The starting design is a 64-residue minibinder of three helices, set against an HNH/ENDO VII family nuclease from Bacillus. Structures and binding effects alike are computed here, not measured.

Target sequence: MLSWLDKFGDKYAAHEVTGTVKVAGQTKDISRRVYRMKNIDWDYVAPSSVNKSGKSNLQLALDGGVPFTKDNYKIELHHLTQKEPGAMVEIPANKHDEFTKALHGLVESGESFRNDKELYKQYNNFRNNYWKMRAKEHLEGK

Starting binder: MSEIEREREKVARQVRRALKKIDDNDDLDDDDKEDLRILLAMYFIDGMEQLGGAPPEEFLDLFQ

Structure prediction before any mutation:
Amino acid sequence: MLSWLDKFGDKYAAHEVTGTVKVAGQTKDISRRVYRMKNIDWDYVAPSSVNKSGKSNLQLALDGGVPFTKDNYKIELHHLTQKEPGAMVEIPANKHDEFTKALHGLVESGESFRNDKELYKQYNNFRNNYWKMRAKEHLEGK
Amino acid sequence: MSEIEREREKVARQVRRALKKIDDNDDLDDDDKEDLRILLAMYFIDGMEQLGGAPPEEFLDLFQ
Repeated sequence: MLSWLDKFGDKYAAHEVTGTVKVAGQTKDISRRVYRMKNIDWDYVAPSSVNKSGKSNLQLALDGGVPFTKDNYKIELHHLTQKEPGAMVEIPANKHDEFTKALHGLVESGESFRNDKELYKQYNNFRNNYWKMRAKEHLEGK
Repeated sequence: MSEIEREREKVARQVRRALKKIDDNDDLDDDDKEDLRILLAMYFIDGMEQLGGAPPEEFLDLFQ
């Protein structure tokens, strides 16, 4: 019985994130696993060259935006596979780009859903609410 | 061999190729390589869970 969680111990924690969204008047369960970064600096204010708002990461997230790393990359939320709902990871944009480039399509990344615009709408609703929820959990000490 | 077992083997081969490609990439420092291995491990775990359950224990050594 090996624990795969030890592989992520320093940098990531797996969280089961619950959620629902209304699509065409129907409530859908969009709960999924998210691998969360352990070291987001919520007080950090990225420079105006990348962050025109002047808001801290906490302020950005409370407003539904995305936080920045200290080297000024957006922290994005990406699917690990092509499934929606499916497991997601918080990943700096530069690391996501490195992953995509290094693997040359051997491992598919991101949001390539073949079905229709409804899956993208479902995903976008989750993403738009996710960072606000994450920021509120931080404020509550969770 | 069942279709699920075939798909699991396909994922395992993809992961082995991806790990080798990461290891051979001289443009990445050791920290970058480790970050990519962690992301690849997440991909592998989630992919295998969709295909009948957790990765077999012997595959953990691939990420050492």

Helix 2 makes most of the contacts. Its L36, I38, L39 and M42 lie across a largely nonpolar target surface that includes F8, Y12, V89, I91 and F99, while its acidic residues pair with the target's K11, R33 and K95. Helix 1 rests near target residues A102 to H104, and helix 3 covers the target's W4.

## Trial 1: Q14M and P55S

The binder's Q14 grazes the target's L106, and its loop residue P55 rests on W4. Carrying both edits, the binder is predicted to bind less well than the start. M14 reaches L106 and V107, but S55 leaves the target, and the binder's F44 also loses W4. Poorer cover of that tryptophan may outweigh the gain.

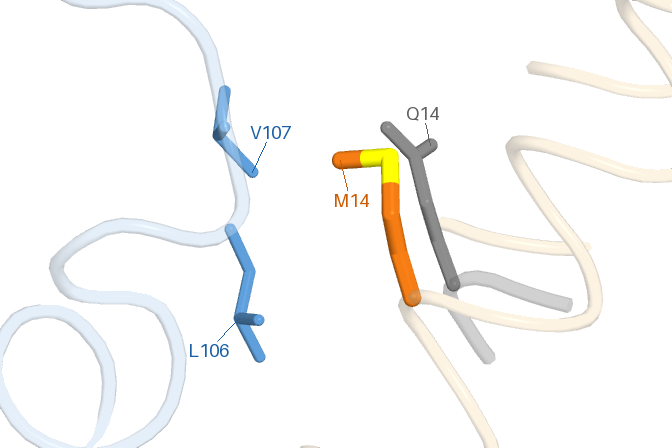
Q14M near target residues L106 and V107, with the old side chain gray, the new one orange and the target's residues blue. Throughout, dashed lines are the polar contacts of just the one model drawn; some don't hold up in repeat predictions, and the text doesn't count them.

## Trial 2: Y43L and F44M

In helix 2, Y43 touches the target's V107 and F44 touches W4. Together, the edits impair predicted binding. L43 keeps V107, but M44 only skims W4, and the binder's Q50 loses its hydrogen bond to T81. One or both aromatic rings may offer a broad face that these replacements lack.

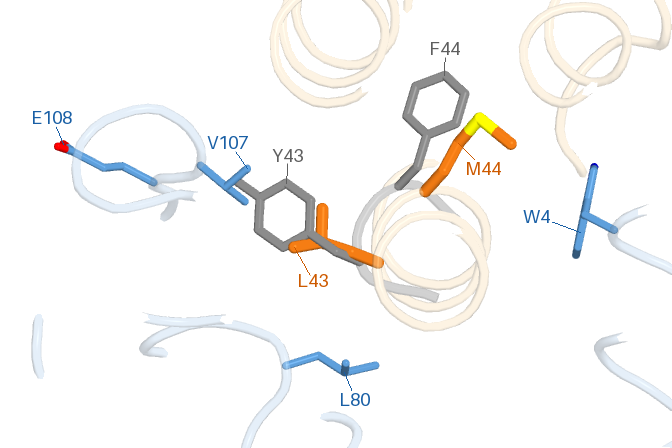
Y43L and F44M with target residues W4, L80, V107 and E108.

## Trial 3: E49W and E57Y

The binder's E49 forms a salt bridge with the target's R33, while E57 brushes M1. The variant is modelled as a weaker binder than the running best. Neither new ring finds a steady partner, so the likely cost is a charge pair given up for nothing in return.

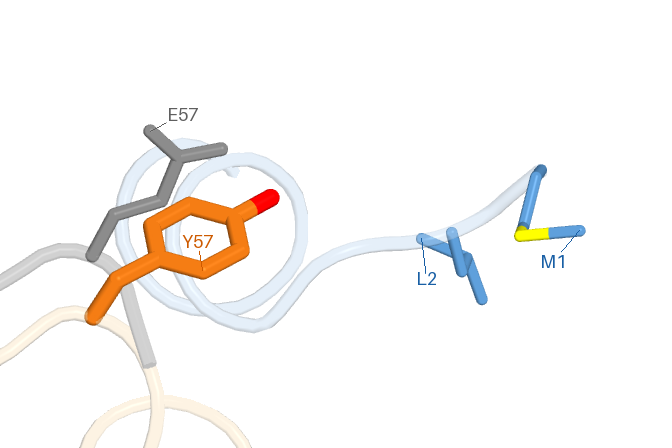
E57Y beside target residues M1 and L2.

## Trial 4: I22V and L60N

I22 in helix 1 lies against the target's L103, and L60 in helix 3 against W4. The computed result is a roughly neutral change. V22 makes only faint contact with A102, while N60 moves to M1 and forms a backbone-to-backbone hydrogen bond with it. Both edits could be harmless, or their effects could cancel.

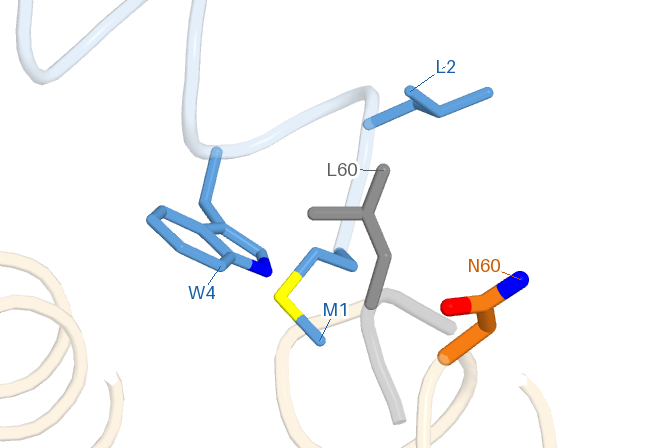
L60N with target residues M1, L2 and W4.

## Trial 5: D32E and M42E

The binder's D32 pairs with the target's K95, close to the like-charged E98. M42 nestles among F8, Y12, Y35, L80 and V89. Relative to the running best, the edits greatly weaken the predicted association, and the binder can no longer be placed reliably. M42E is the likelier cause, since burying a charge in a nonpolar pocket is costly, though D32E is not tested alone.

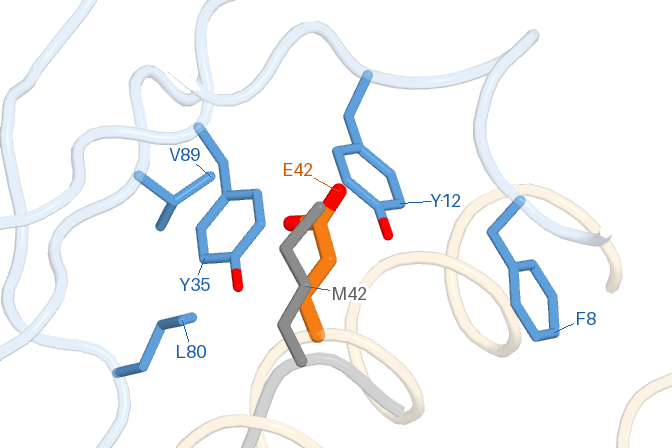
M42E among target residues F8, Y12, Y35, L80 and V89.

## Trial 6: F59Y and L60F

Both F59 and L60 of the binder lean on the target's W4. With these edits, expected binding falls. F60 touches W4 and K7, but Y59 hardly meets W4, and the binder's M42 loses F8. The added bulk may disturb how the helices settle around the tryptophan.

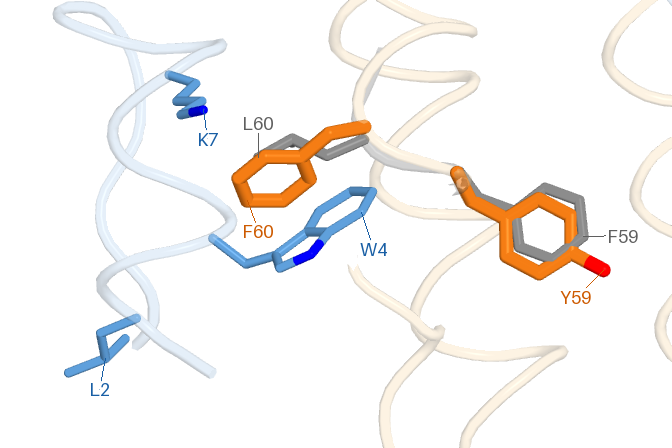
L60F and F59Y near target residues L2, W4 and K7.

## Trial 7: L39F and P55Y

The binder's L39 sits against the target's I91 and F99, and P55 against W4. Introducing the pair impairs modelled binding. F39 keeps F99 but trades I91 for V89, and Y55 has no lasting contact. The binder's F44, I45 and Q50 also lose interactions, although others appear, suggesting that the larger side chains shift the fit.

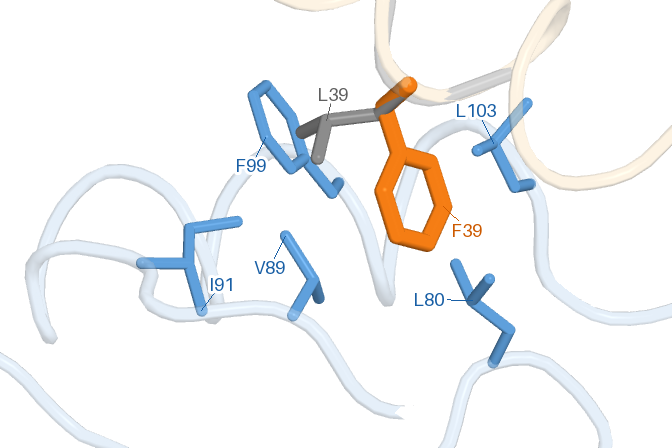
L39F with target residues L80, V89, I91, F99 and L103.

## Trial 8: K21Q and Q50F

The binder's K21 hydrogen-bonds to the target's H104 and the backbone of A102. Q50 hydrogen-bonds to T81 and touches K83. This variant is predicted to be a far weaker binder, with no dependable bound structure. The edits alter polar anchors at opposite ends of the interface, and either could be responsible.

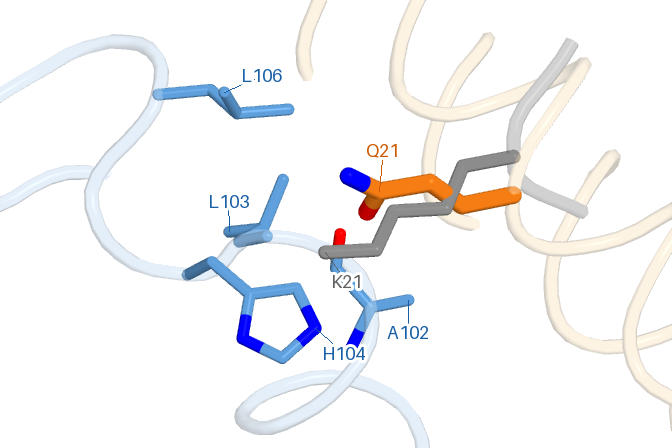
K21Q beside target residues A102, L103, H104 and L106.

## Trial 9: F63H

Near the binder's C terminus, F63 contacts the target's W4 and K7, and its backbone hydrogen-bonds to K7. The edit is a setback for predicted binding. H63 retains only a glancing contact with W4. As the sole edit, it suggests that this site prefers a nonpolar ring to a smaller, more polar one.

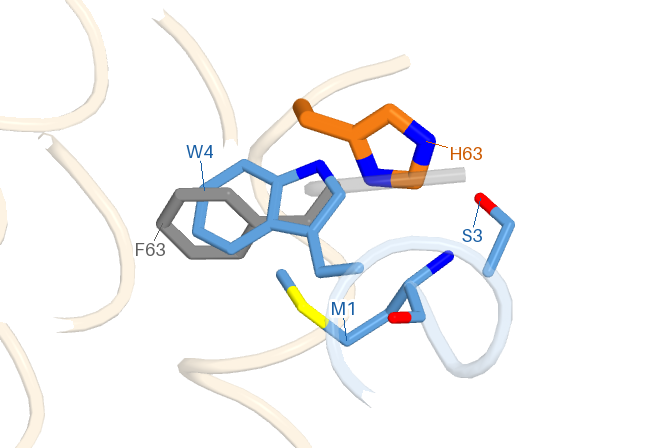
F63H, with the old binder laid onto the new pose, near target residues M1, S3 and W4.

## Trial 10: L28Y and D46E

The binder's loop residue L28 just reaches the target's E98, and D46 touches A87. Relative to the running best, still the start, the edits strengthen the modelled association, and both are carried forward.

Y28 hydrogen-bonds to E98, which a leucine side chain cannot do. E46 keeps A87, hydrogen-bonds to Y35 and takes over the R33 salt bridge from the binder's E49. Glutamate's extra methylene probably supplies the reach, though either edit could account for the gain.

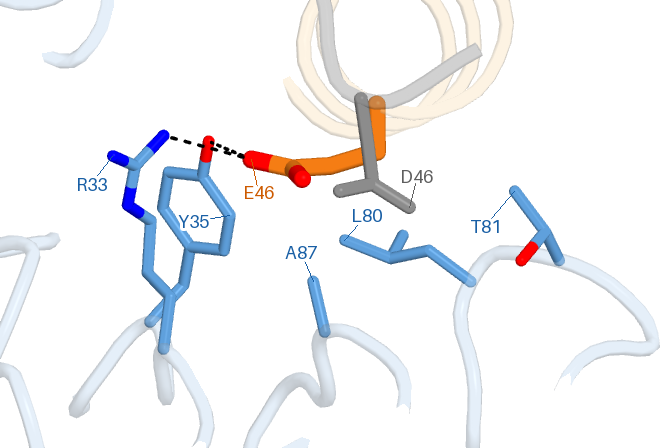
D46E with target residues R33, Y35, L80, T81 and A87.

## Trial 11: K21R and I45V

In the running best, K21 hydrogen-bonds to the backbone of the target's K101 and touches L106, while I45 contacts M1, W4 and F8. Carrying both edits, the binder improves in predicted binding and becomes the running best.

R21 lies against H104 and hydrogen-bonds to it and to the A102 backbone. Arginine's flat, donor-rich tip may suit this spot. V45 keeps only W4, which the binder's A41 and M42 now reach as F44 and P55 lose it. The two edits' contributions cannot be separated.

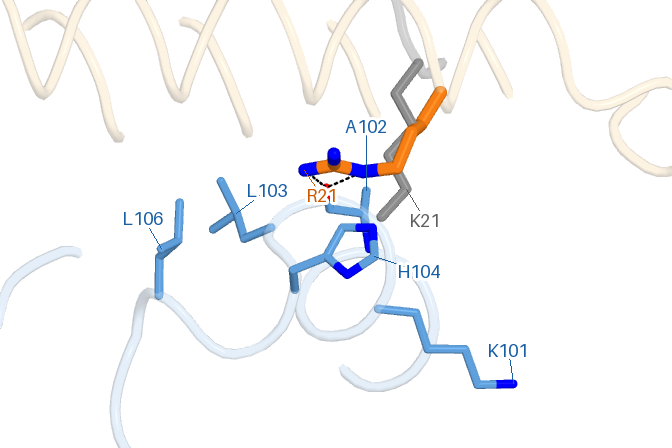
K21R near target residues K101, A102, L103, H104 and L106.

## Trial 12: E46M and E49A

The binder's E46 engages the target's R33, Y35 and A87, while E49 currently has no steady partner. These edits severely impair computed binding, leaving the binder's position uncertain. Both acids have paired with R33 at different times, so removing them together probably leaves that arginine without a countercharge.

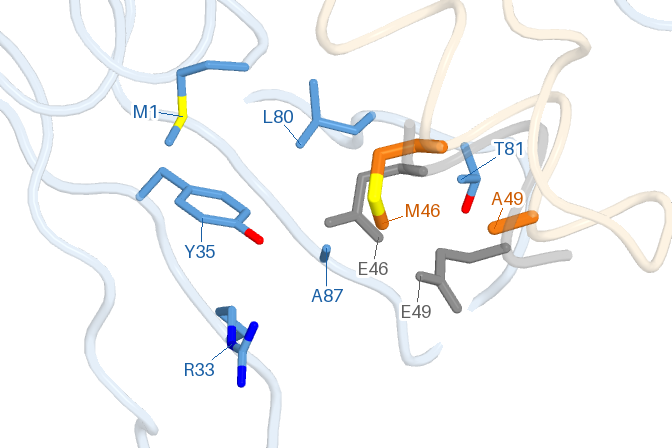
E46M and E49A with target residues M1, R33, Y35, L80, T81 and A87.

## Trial 13: A18V and L36M

The binder's A18 lightly touches the target's A102 and L103, and L36 rests on E98 and F99. In the prediction, the variant is neither clearly stronger nor weaker, and it is not kept. V18 meets L106, and M36 retains leucine's partners, although the binder's Y28 loses E98. Modest nonpolar swaps appear tolerable here.

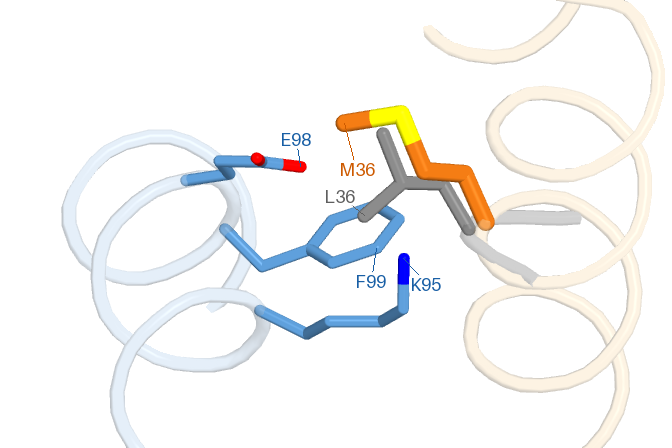
L36M beside target residues K95, E98 and F99.

## Trial 14: D35N and L60Q

The binder's D35 forms salt bridges with the target's K11 and K95, and L60 touches W4. The computed outcome is a setback. N35 keeps only a hydrogen bond to K11, while Q60 still touches W4 and adds a hydrogen bond to S3. The lost charge is the likelier cause, especially as an amide at position 60 was part of a neutral pair in trial 4.

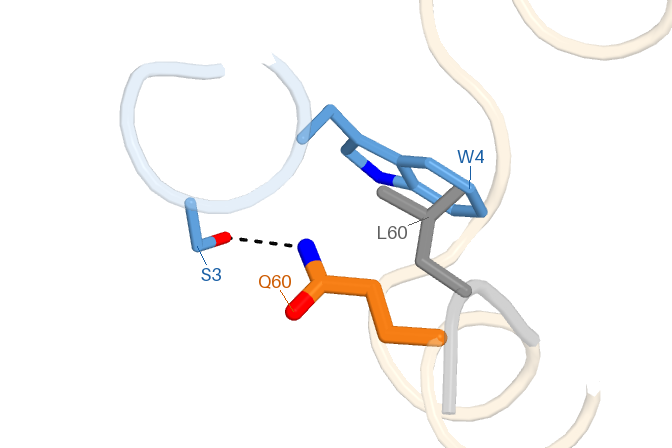
L60Q with target residues S3 and W4.

## Trial 15: Q14W and Y43F

The binder's Q14 now rests on the target's L106, and Y43 on F99, L103 and V107. The edits leave the expected association about where it was, and are not retained. W14 still meets L106, and F43 keeps L103 and V107. The tyrosine's hydroxyl seems dispensable, and the larger residue at position 14 finds no new partner.

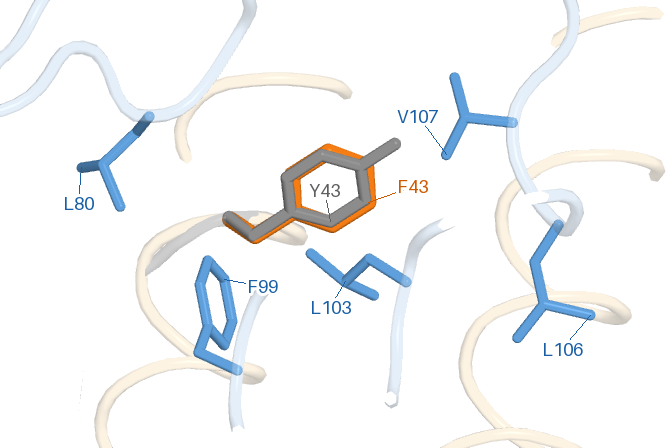
Y43F among target residues L80, F99, L103, L106 and V107.

## Trial 16: I22V

In the running best, I22 lies against the target's A102. Carrying I22V alone, the binder improves in predicted binding, and the edit is kept. V22 only grazes A102, so the contacts do not explain the gain. The same edit gave no clear benefit in trial 4, where it came with L60N and in a different background.

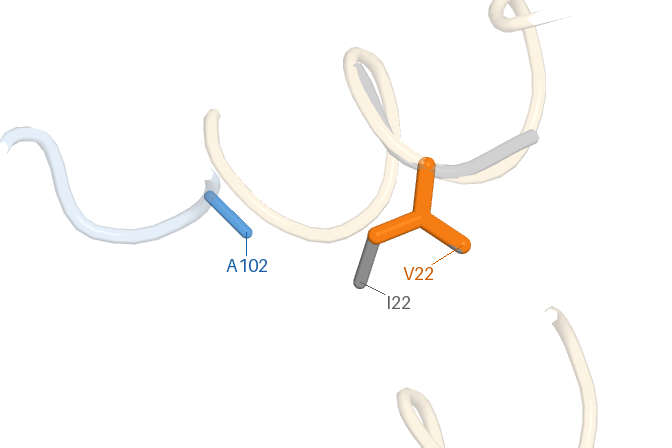
I22V next to target residue A102.

## The resulting design

The best design overall carries K21R, I22V, L28Y, I45V and D46E. It is predicted to bind far better than the start, with a confidently modelled interface.

Final binder: MSEIEREREKVARQVRRALKRVDDNDDYDDDDKEDLRILLAMYFVEGMEQLGGAPPEEFLDLFQ

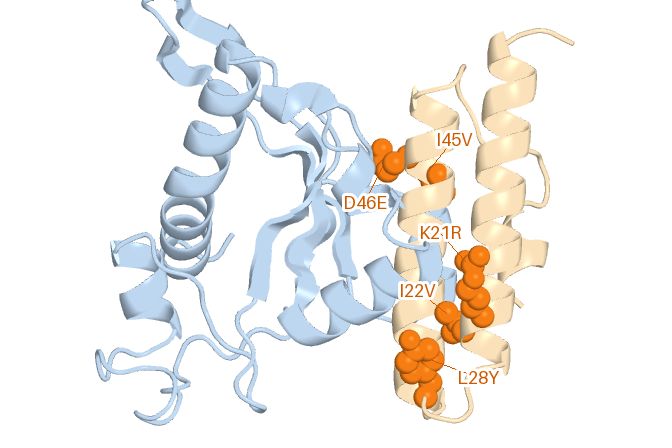
The whole final complex, with the target pale blue, the binder pale orange and side chains that differ from the start as orange spheres.

## What this target wants

The predictions favor a nonpolar core along the binder's helix 2. M42 fills the pocket lined by the target's Y12, Y35, L80 and V89, while L36, L39, L40 and a ring at position 43 cover F99 and its neighbors. The binder's A41, V45, F59, L60 and F63 shield the target's W4 and F8, with the phenylalanine at 63 supported by a single-edit test.

Around that core, they favor matched polar partners: binder acids at 32 and 35 for the target's K95 and K11, glutamates at 46 and 49 for R33, Q50 for T81, Y28 for E98, and R21 for H104 and the A102 backbone. Valine is preferred to isoleucine at binder position 22.

The predictions argue against a charge at position 42, removing the acids that face target lysines and arginine, thinning the cover on W4, and adding bulky rings at 39, 49, 50 or 55. Most of these lessons come from paired edits, so they remain inferences about individual positions.